Designing a nanobody against an ABM domain-containing protein

The target is an ABM domain-containing protein from Gammaproteobacteria, possibly one domain of it: MSNKAVTHIGTLYAKPEHVDNLIQSFEGLKQAAGYISHECFRDLEDSNKLTLVEQWESKRDHENFVNAFSEEVMEQWLGMLSQEGEDSYYEKL

The starting nanobody, numbered sequentially along its chain, is: EVQLVESGGGLVQPGGSLRLSCAASGFRIILRGMSWVRQAPGKGLEWVSYISAGFDRTNYADSVKGRFTISRDNSKNTLYLQMNSLRAEDTASYYCARSISFSSDFDVWGQGTLVTVSS

Predicted structure:
Amino acid sequence: MSNKAVTHIGTLYAKPEHVDNLIQSFEGLKQAAGYISHECFRDLEDSNKLTLVEQWESKRDHENFVNAFSEEVMEQWLGMLSQEGEDSYYEKL
Amino acid sequence: EVQLVESGGGLVQPGGSLRLSCAASGFRIILRGMSWVRQAPGKGLEWVSYISAGFDRTNYADSVKGRFTISRDNSKNTLYLQMNSLRAEDTASYYCARSISFSSDFDVWGQGTLVTVSS
């Protein structure tokens, strides 16, 4: 169901000079409508590889959050990354 | 207003080529993942190709690898699909679609352009 709570899990690859700023930027999640919680994990073999596990009231709320970024903010955020990451939505069992 | 408009479809013989265009307005296509998706008459949607936000990483369905090339011209805000060595099974309506960031789901679709491959 599109209004059911979901887990969003994403892997992000940061440029070394930007990894701390990228981590700090995740604080912005707390202001989003439908945000529940998040945890951020650093890969033990690549300190610039992060996994972000997020809980949202719905998939739509996460989509609205992402789509609300201005193009300036999105461009700055993409500039902190070294390559394309991955992400998916999950149902908590 | 966000809009995608496809063009370049038509009738072509097997072995022929076409280049499809997708003019984007209301957003900059470099900032979003973009895909081509096709629908053969009476069939479901089939994903064809993807190009990533910001990195120009491309992926293709196995059925089109080596024959189709996705690209974009950021100065014209336009996505392209170069289709070579066309086959009858490539006959479909072709849609460009904008990905939601970090997702393969699509939030904006074009109207489609029809490609007919027939001898």

Every structure and binding outcome here is a computed prediction, with nothing measured.

What is your verdict on Y50F with D105Y in the starting nanobody: a help, a hindrance, or neither? A predicted help. Binder position 50, in CDR2, loses its hydroxyl and its hydrogen bond to target E84. In CDR3, D105 formed a salt bridge with target K59 but sat near the like-charged E63. The pose shifts, and Y105 rests against target R60 and E63 and hydrogen-bonds to N64 and N67. Relief of repulsion may contribute, though neither substitution is tested alone. Both carry forward.

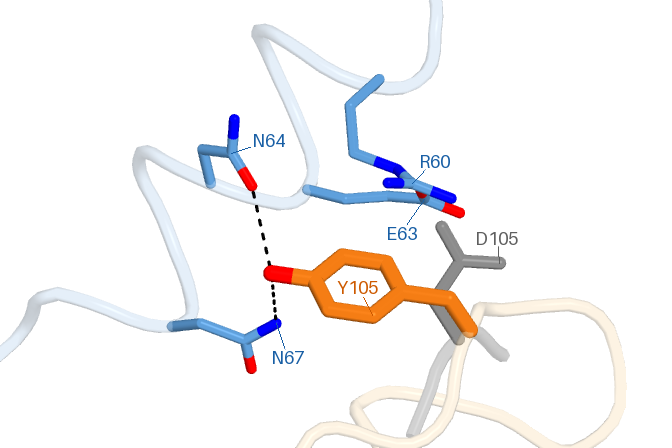
D105Y near target R60, E63, N64 and N67, with the old binder laid onto the new pose, the old side chain gray, the new one orange and target residues blue. Each close-up shows one of several predicted models, with close polar atoms joined by dashes; some don't hold up in repeat predictions, and the text doesn't count them.

Does G54V leave binding better or worse than in the best design so far? Far worse, by prediction. In CDR2, valine presses against target L78, which glycine only grazed. Elsewhere, binder R32, S103 and Y105 lose contacts with target F69, K59 and R60, respectively, suggesting that this pose accommodates the added bulk poorly.

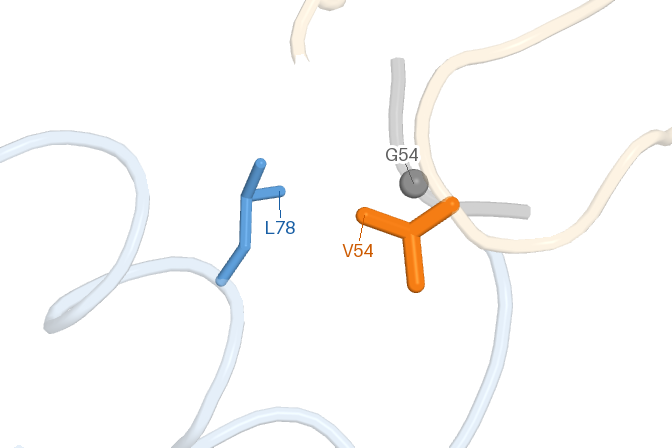
G54V beside target L78.

Would you expect R32K with S103D to help the binder engage the target? No, it should greatly hinder engagement, and no reliable complex emerges. R32 in CDR1 hydrogen-bonded to the backbone of target F69, and the backbone of S103 bonded to target K59. Lysine's shorter reach or a new acid facing an acidic surface could be responsible.

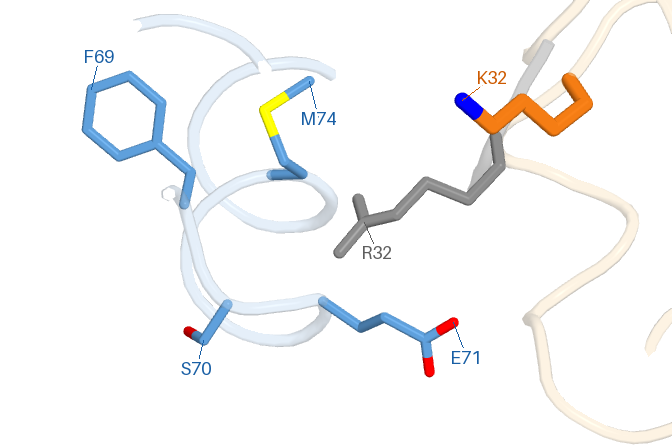
R32K near target F69, S70, E71 and M74.

Is F27E with L31P a help, a hindrance, or neither? A major hindrance in the prediction, which yields no dependable pose. In CDR1, F27 brushed target E71, while L31 lay against E71 and E75. Glutamate may repel these acids, and proline may distort the loop.

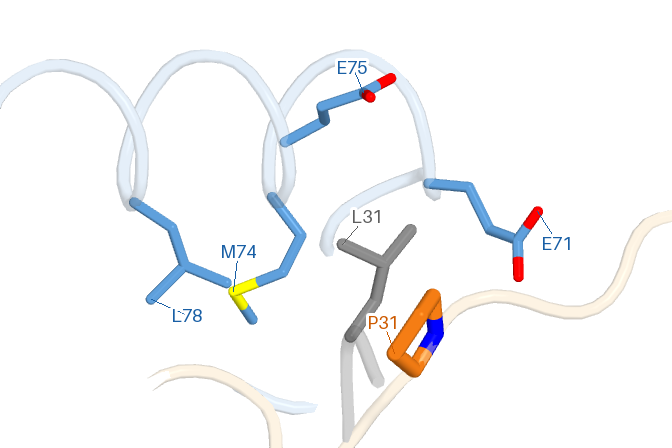
L31P laid onto the earlier pose, near target E71, M74, E75 and L78.

Is binding better or worse with G54V, D56G and S104K together? It is predicted to be much worse, with the binder's placement uncertain. Binder G54 grazed target L78, D56 had no stable partner, and S104 hydrogen-bonded to target E63. Lysine might seem suited to that acid, but the valine, already unfavorable alone in this design, could account for the decline.

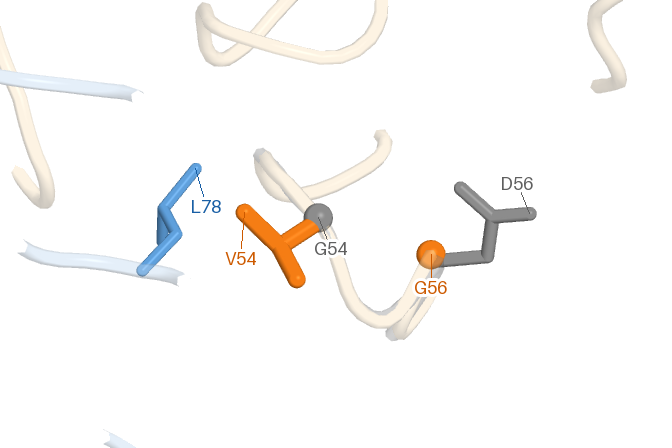
G54V and D56G laid onto the earlier pose, near target L78.

Should I100M with Y105N aid engagement? No, it is expected to hinder it severely. In CDR3, methionine keeps target V66 and reaches M74, but gives up isoleucine's contacts with E63 and N67. Asparagine only skims target E63 and N67, losing tyrosine's broad contact and hydrogen bonds, a plausible cost of the smaller side chain.

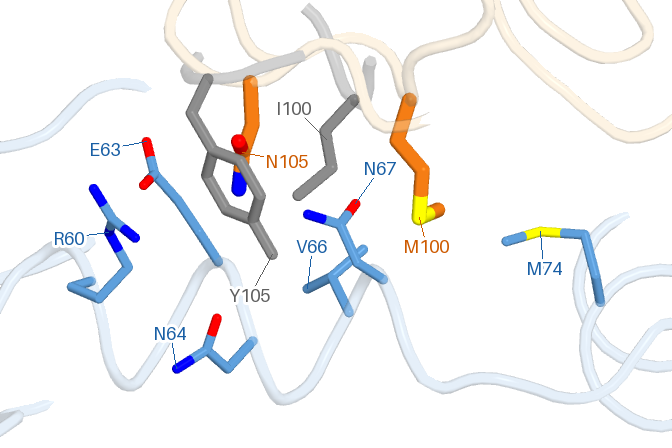
Y105N and I100M with target R60, E63, N64, V66, N67 and M74.

How would you judge G54V, F55N and S101L together? As a predicted help. The pose shifts, and binder V54 settles against target L81 and Q83. N55 keeps only light contact with the target's S82–E84 stretch, which phenylalanine covered. L101, replacing a serine with no regular partner, meets target W77 and D87. Binder F50 also gains target E84, and A53 gains L78. Valine's value thus seems to depend on its surroundings: shrinking its neighbor may make room, while leucine adds nonpolar contact. All three carry forward.

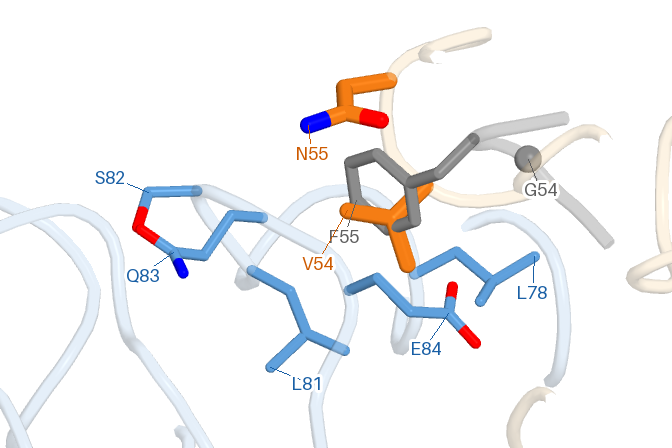
F55N and G54V with target L78, L81, S82, Q83 and E84.

Do R28K, L31T and F50Y improve or weaken binding relative to the new best design so far? They weaken predicted binding. Binder K28 keeps arginine's contact with target E71, adding a backbone hydrogen bond there and a salt bridge to E75. T31 trades target E71 for M74, and Y50 adds a hydrogen bond to target E84. These apparent gains do not explain the decline.

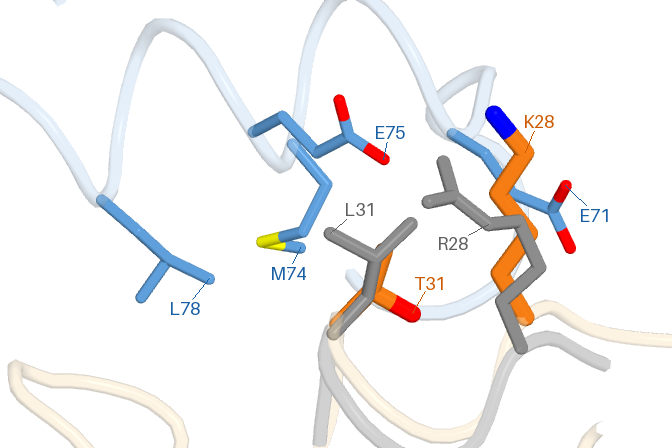
L31T and R28K with target E71, M74, E75 and L78.

Would you expect L31H, S103N and D107H to help? No, they should hurt badly, and the model cannot place the binder with confidence. Previously, binder L31 lay against target E71 and E75, the backbone of S103 bonded to target E84, and D107 hydrogen-bonded to target N67. With separate anchors changed in one trial, no single cause stands out.

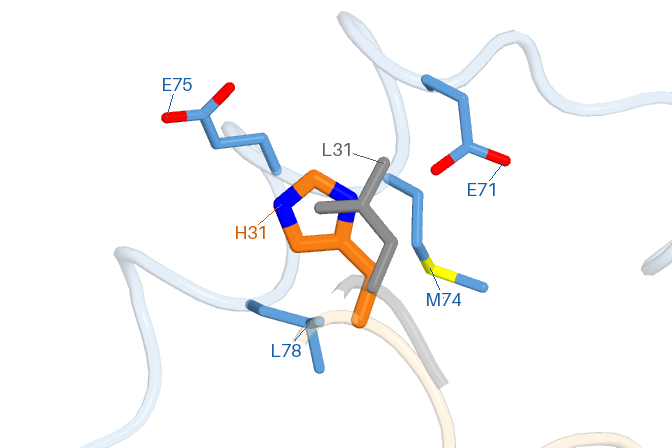
L31H near target E71, M74, E75 and L78.

What is your verdict on F50Y with V54G? A large predicted hindrance, leaving no trustworthy pose. Both restore starting residues in CDR2, where F50 leaned on target E84 and V54 on L81 and Q83. With position 55 now small, glycine may leave too little side chain against this target loop, though tyrosine could share the blame.

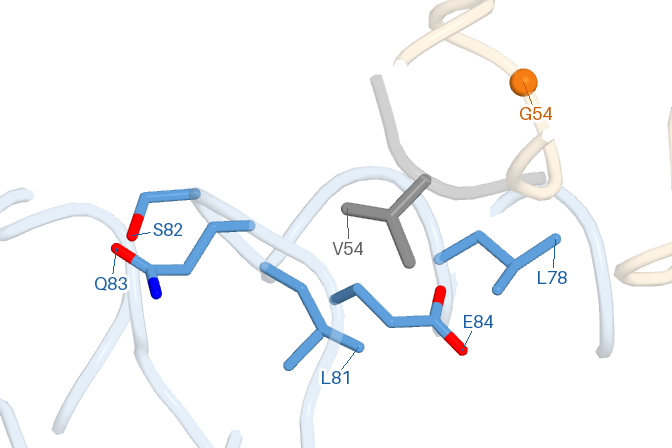
V54G laid onto the earlier pose, near target L78, L81, S82, Q83 and E84.

With Y105R, does the binder hold the target more or less tightly than the best design so far? Far less tightly, according to a prediction that finds no convincing complex. Since the latest pose shift, binder Y105 has rested on target S88 and Y89, hydrogen-bonding to the backbone of Y89. This lone substitution suggests that a flexible, charged side chain cannot replace the flat ring on that strand, however acidic the target is overall.

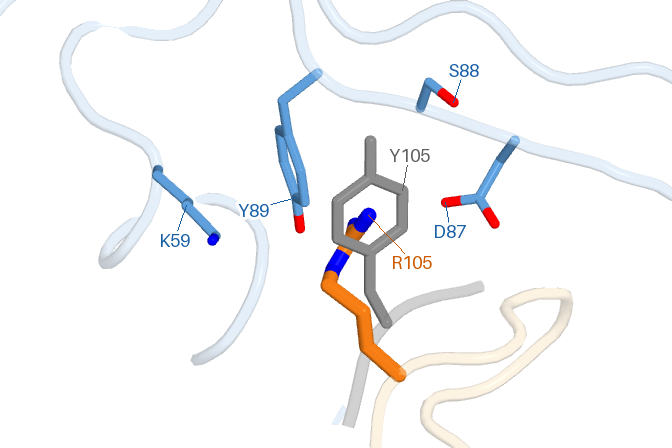
Y105R near target K59, D87, S88 and Y89.

Should L31Y, I100F and S103T strengthen engagement? No, they are predicted to weaken it sharply. Binder Y31 adds target M74 and L78 to leucine's contacts, and F100 spreads from target E63 to H62, V66 and Y89. However, T103 loses the backbone hydrogen bond to target E84, and binder Y105 leaves target S88. The larger rings may disturb the fit of CDR3.

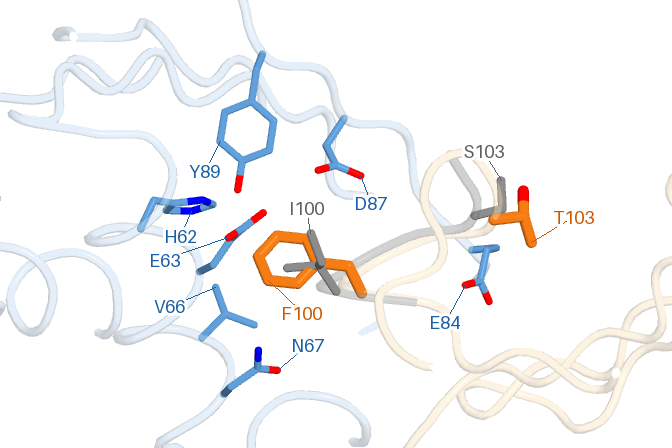
I100F and S103T with target H62, E63, V66, N67, E84, D87 and Y89.

Is I30S a help, a hindrance, or neither? Neither, really, as predicted binding is about equal. Neither side chain at this CDR1 position holds a lasting target contact. Binder R28 gains a backbone hydrogen bond to target E71, while A53 loses target L78. The substitution is not kept.

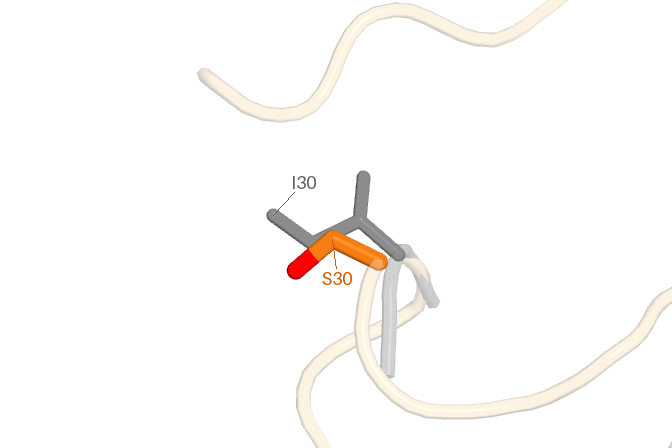
I30S, with no target residue close enough to draw.

Do R28K, S103L and D107G leave binding better or worse? Much worse in the model. Binder K28 forms a salt bridge with target E71, but L103 loses the backbone bond to target E84. G107 cannot hydrogen-bond to target N67 as aspartate did, and binder R32 also leaves N67 for V66 and M74. These lost bonds probably outweigh the gains.

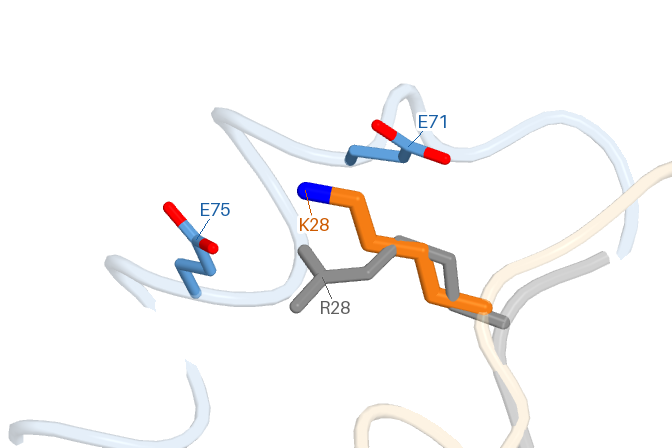
R28K near target E71 and E75.

Would you expect F50L with V54Y to help? No, it should be a serious setback. Binder L50 scarcely reaches target E84, and Y54 lies against target L78 and G79 instead of L81 and Q83. Binder S52 loses its hydrogen bond to target E84, and L101 swaps target W77 for V66. The altered side-chain sizes seem to loosen CDR2's hold on the target loop.

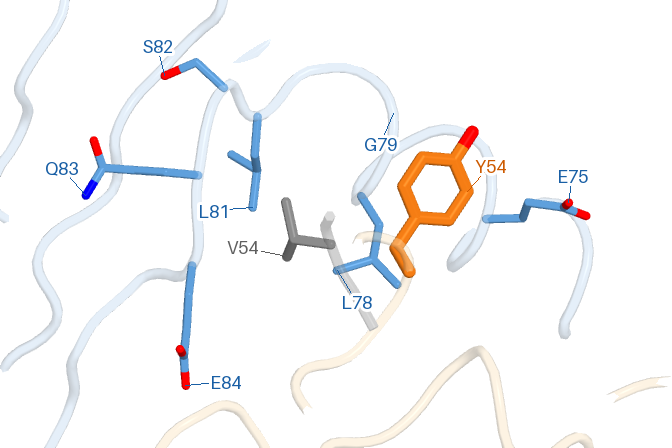
V54Y with target E75, L78, G79, L81, S82, Q83 and E84.

How would you judge D56G alone? As a predicted help, so it carries forward. Neither residue at this CDR2 position makes steady contact with the target, so contacts do not explain the gain. Removing a negative charge from the loop facing target E84 may help, as might glycine's backbone freedom. The earlier trial combining it with G54V and S104K gave no sign of this benefit.

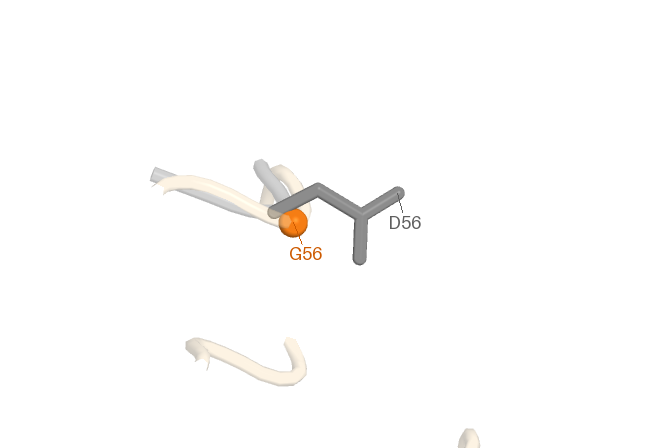
D56G, with no target residue near enough to show.

Is binding better or worse with S52G, F102V and S104Y? Far worse, the prediction says. Binder G52 loses serine's hydrogen bond to target E84, although the backbones of A53 and V54 now bond there. V102 keeps target E84, G85 and E86 but loses phenylalanine's contacts with L12, W77, L81 and D87. Y104 finds no partner where serine grazed target D87. Vacating the hydrophobic patch is a likely cost, though it is not isolated.

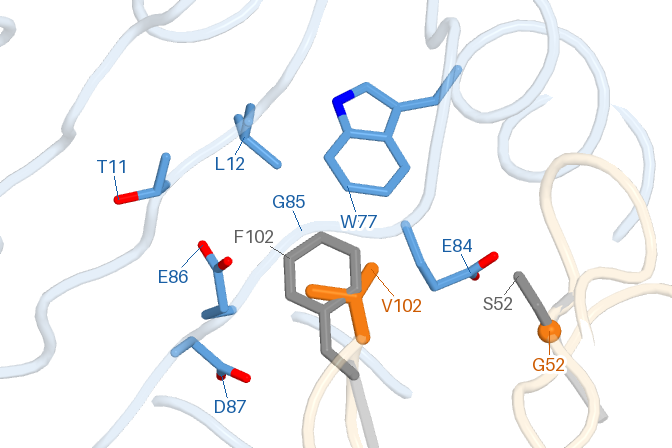
F102V and S52G with target T11, L12, W77, E84, G85, E86 and D87.

The best design overall carries Y50F, G54V, F55N, D56G, S101L and D105Y, and is predicted to bind far better than the start, with a confidently modelled interface: EVQLVESGGGLVQPGGSLRLSCAASGFRIILRGMSWVRQAPGKGLEWVSFISAVNGRTNYADSVKGRFTISRDNSKNTLYLQMNSLRAEDTASYYCARSILFSSYFDVWGQGTLVTVSS

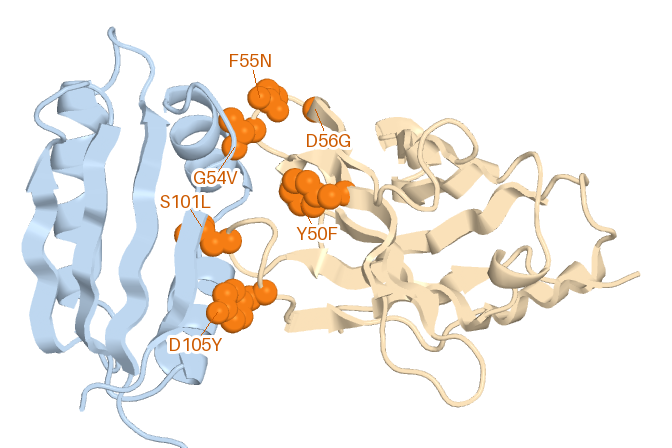
The final complex, with the target pale blue, the binder pale orange and side chains that differ from the start as orange spheres.

For this target, the predictions favor nonpolar contact framed by hydrogen bonds. In CDR3, the preferred design puts aromatic F102 against target L12, W77 and L81, aliphatic L101 against W77, and I100 against E63. Its Y105 ring covers target S88 and Y89, the clearest preference tested alone. In CDR2, compact V54 meets target L81 and Q83, alongside small N55 and uncharged G56. Target E84 takes the ring of binder F50 and hydrogen bonds from S52 and the S103 backbone. Target N67 bonds to binder R32, R98 and D107, while target E71 and E75 meet positively charged R28 and aliphatic L31.

The predictions argue against arginine at binder position 105, aspartate at 56, and valine at 54 without its accompanying substitutions. More tentatively, since these changes came in groups, they disfavor shrinking F102, replacing L31, S103 or D107, and adding rings at 54 or 100.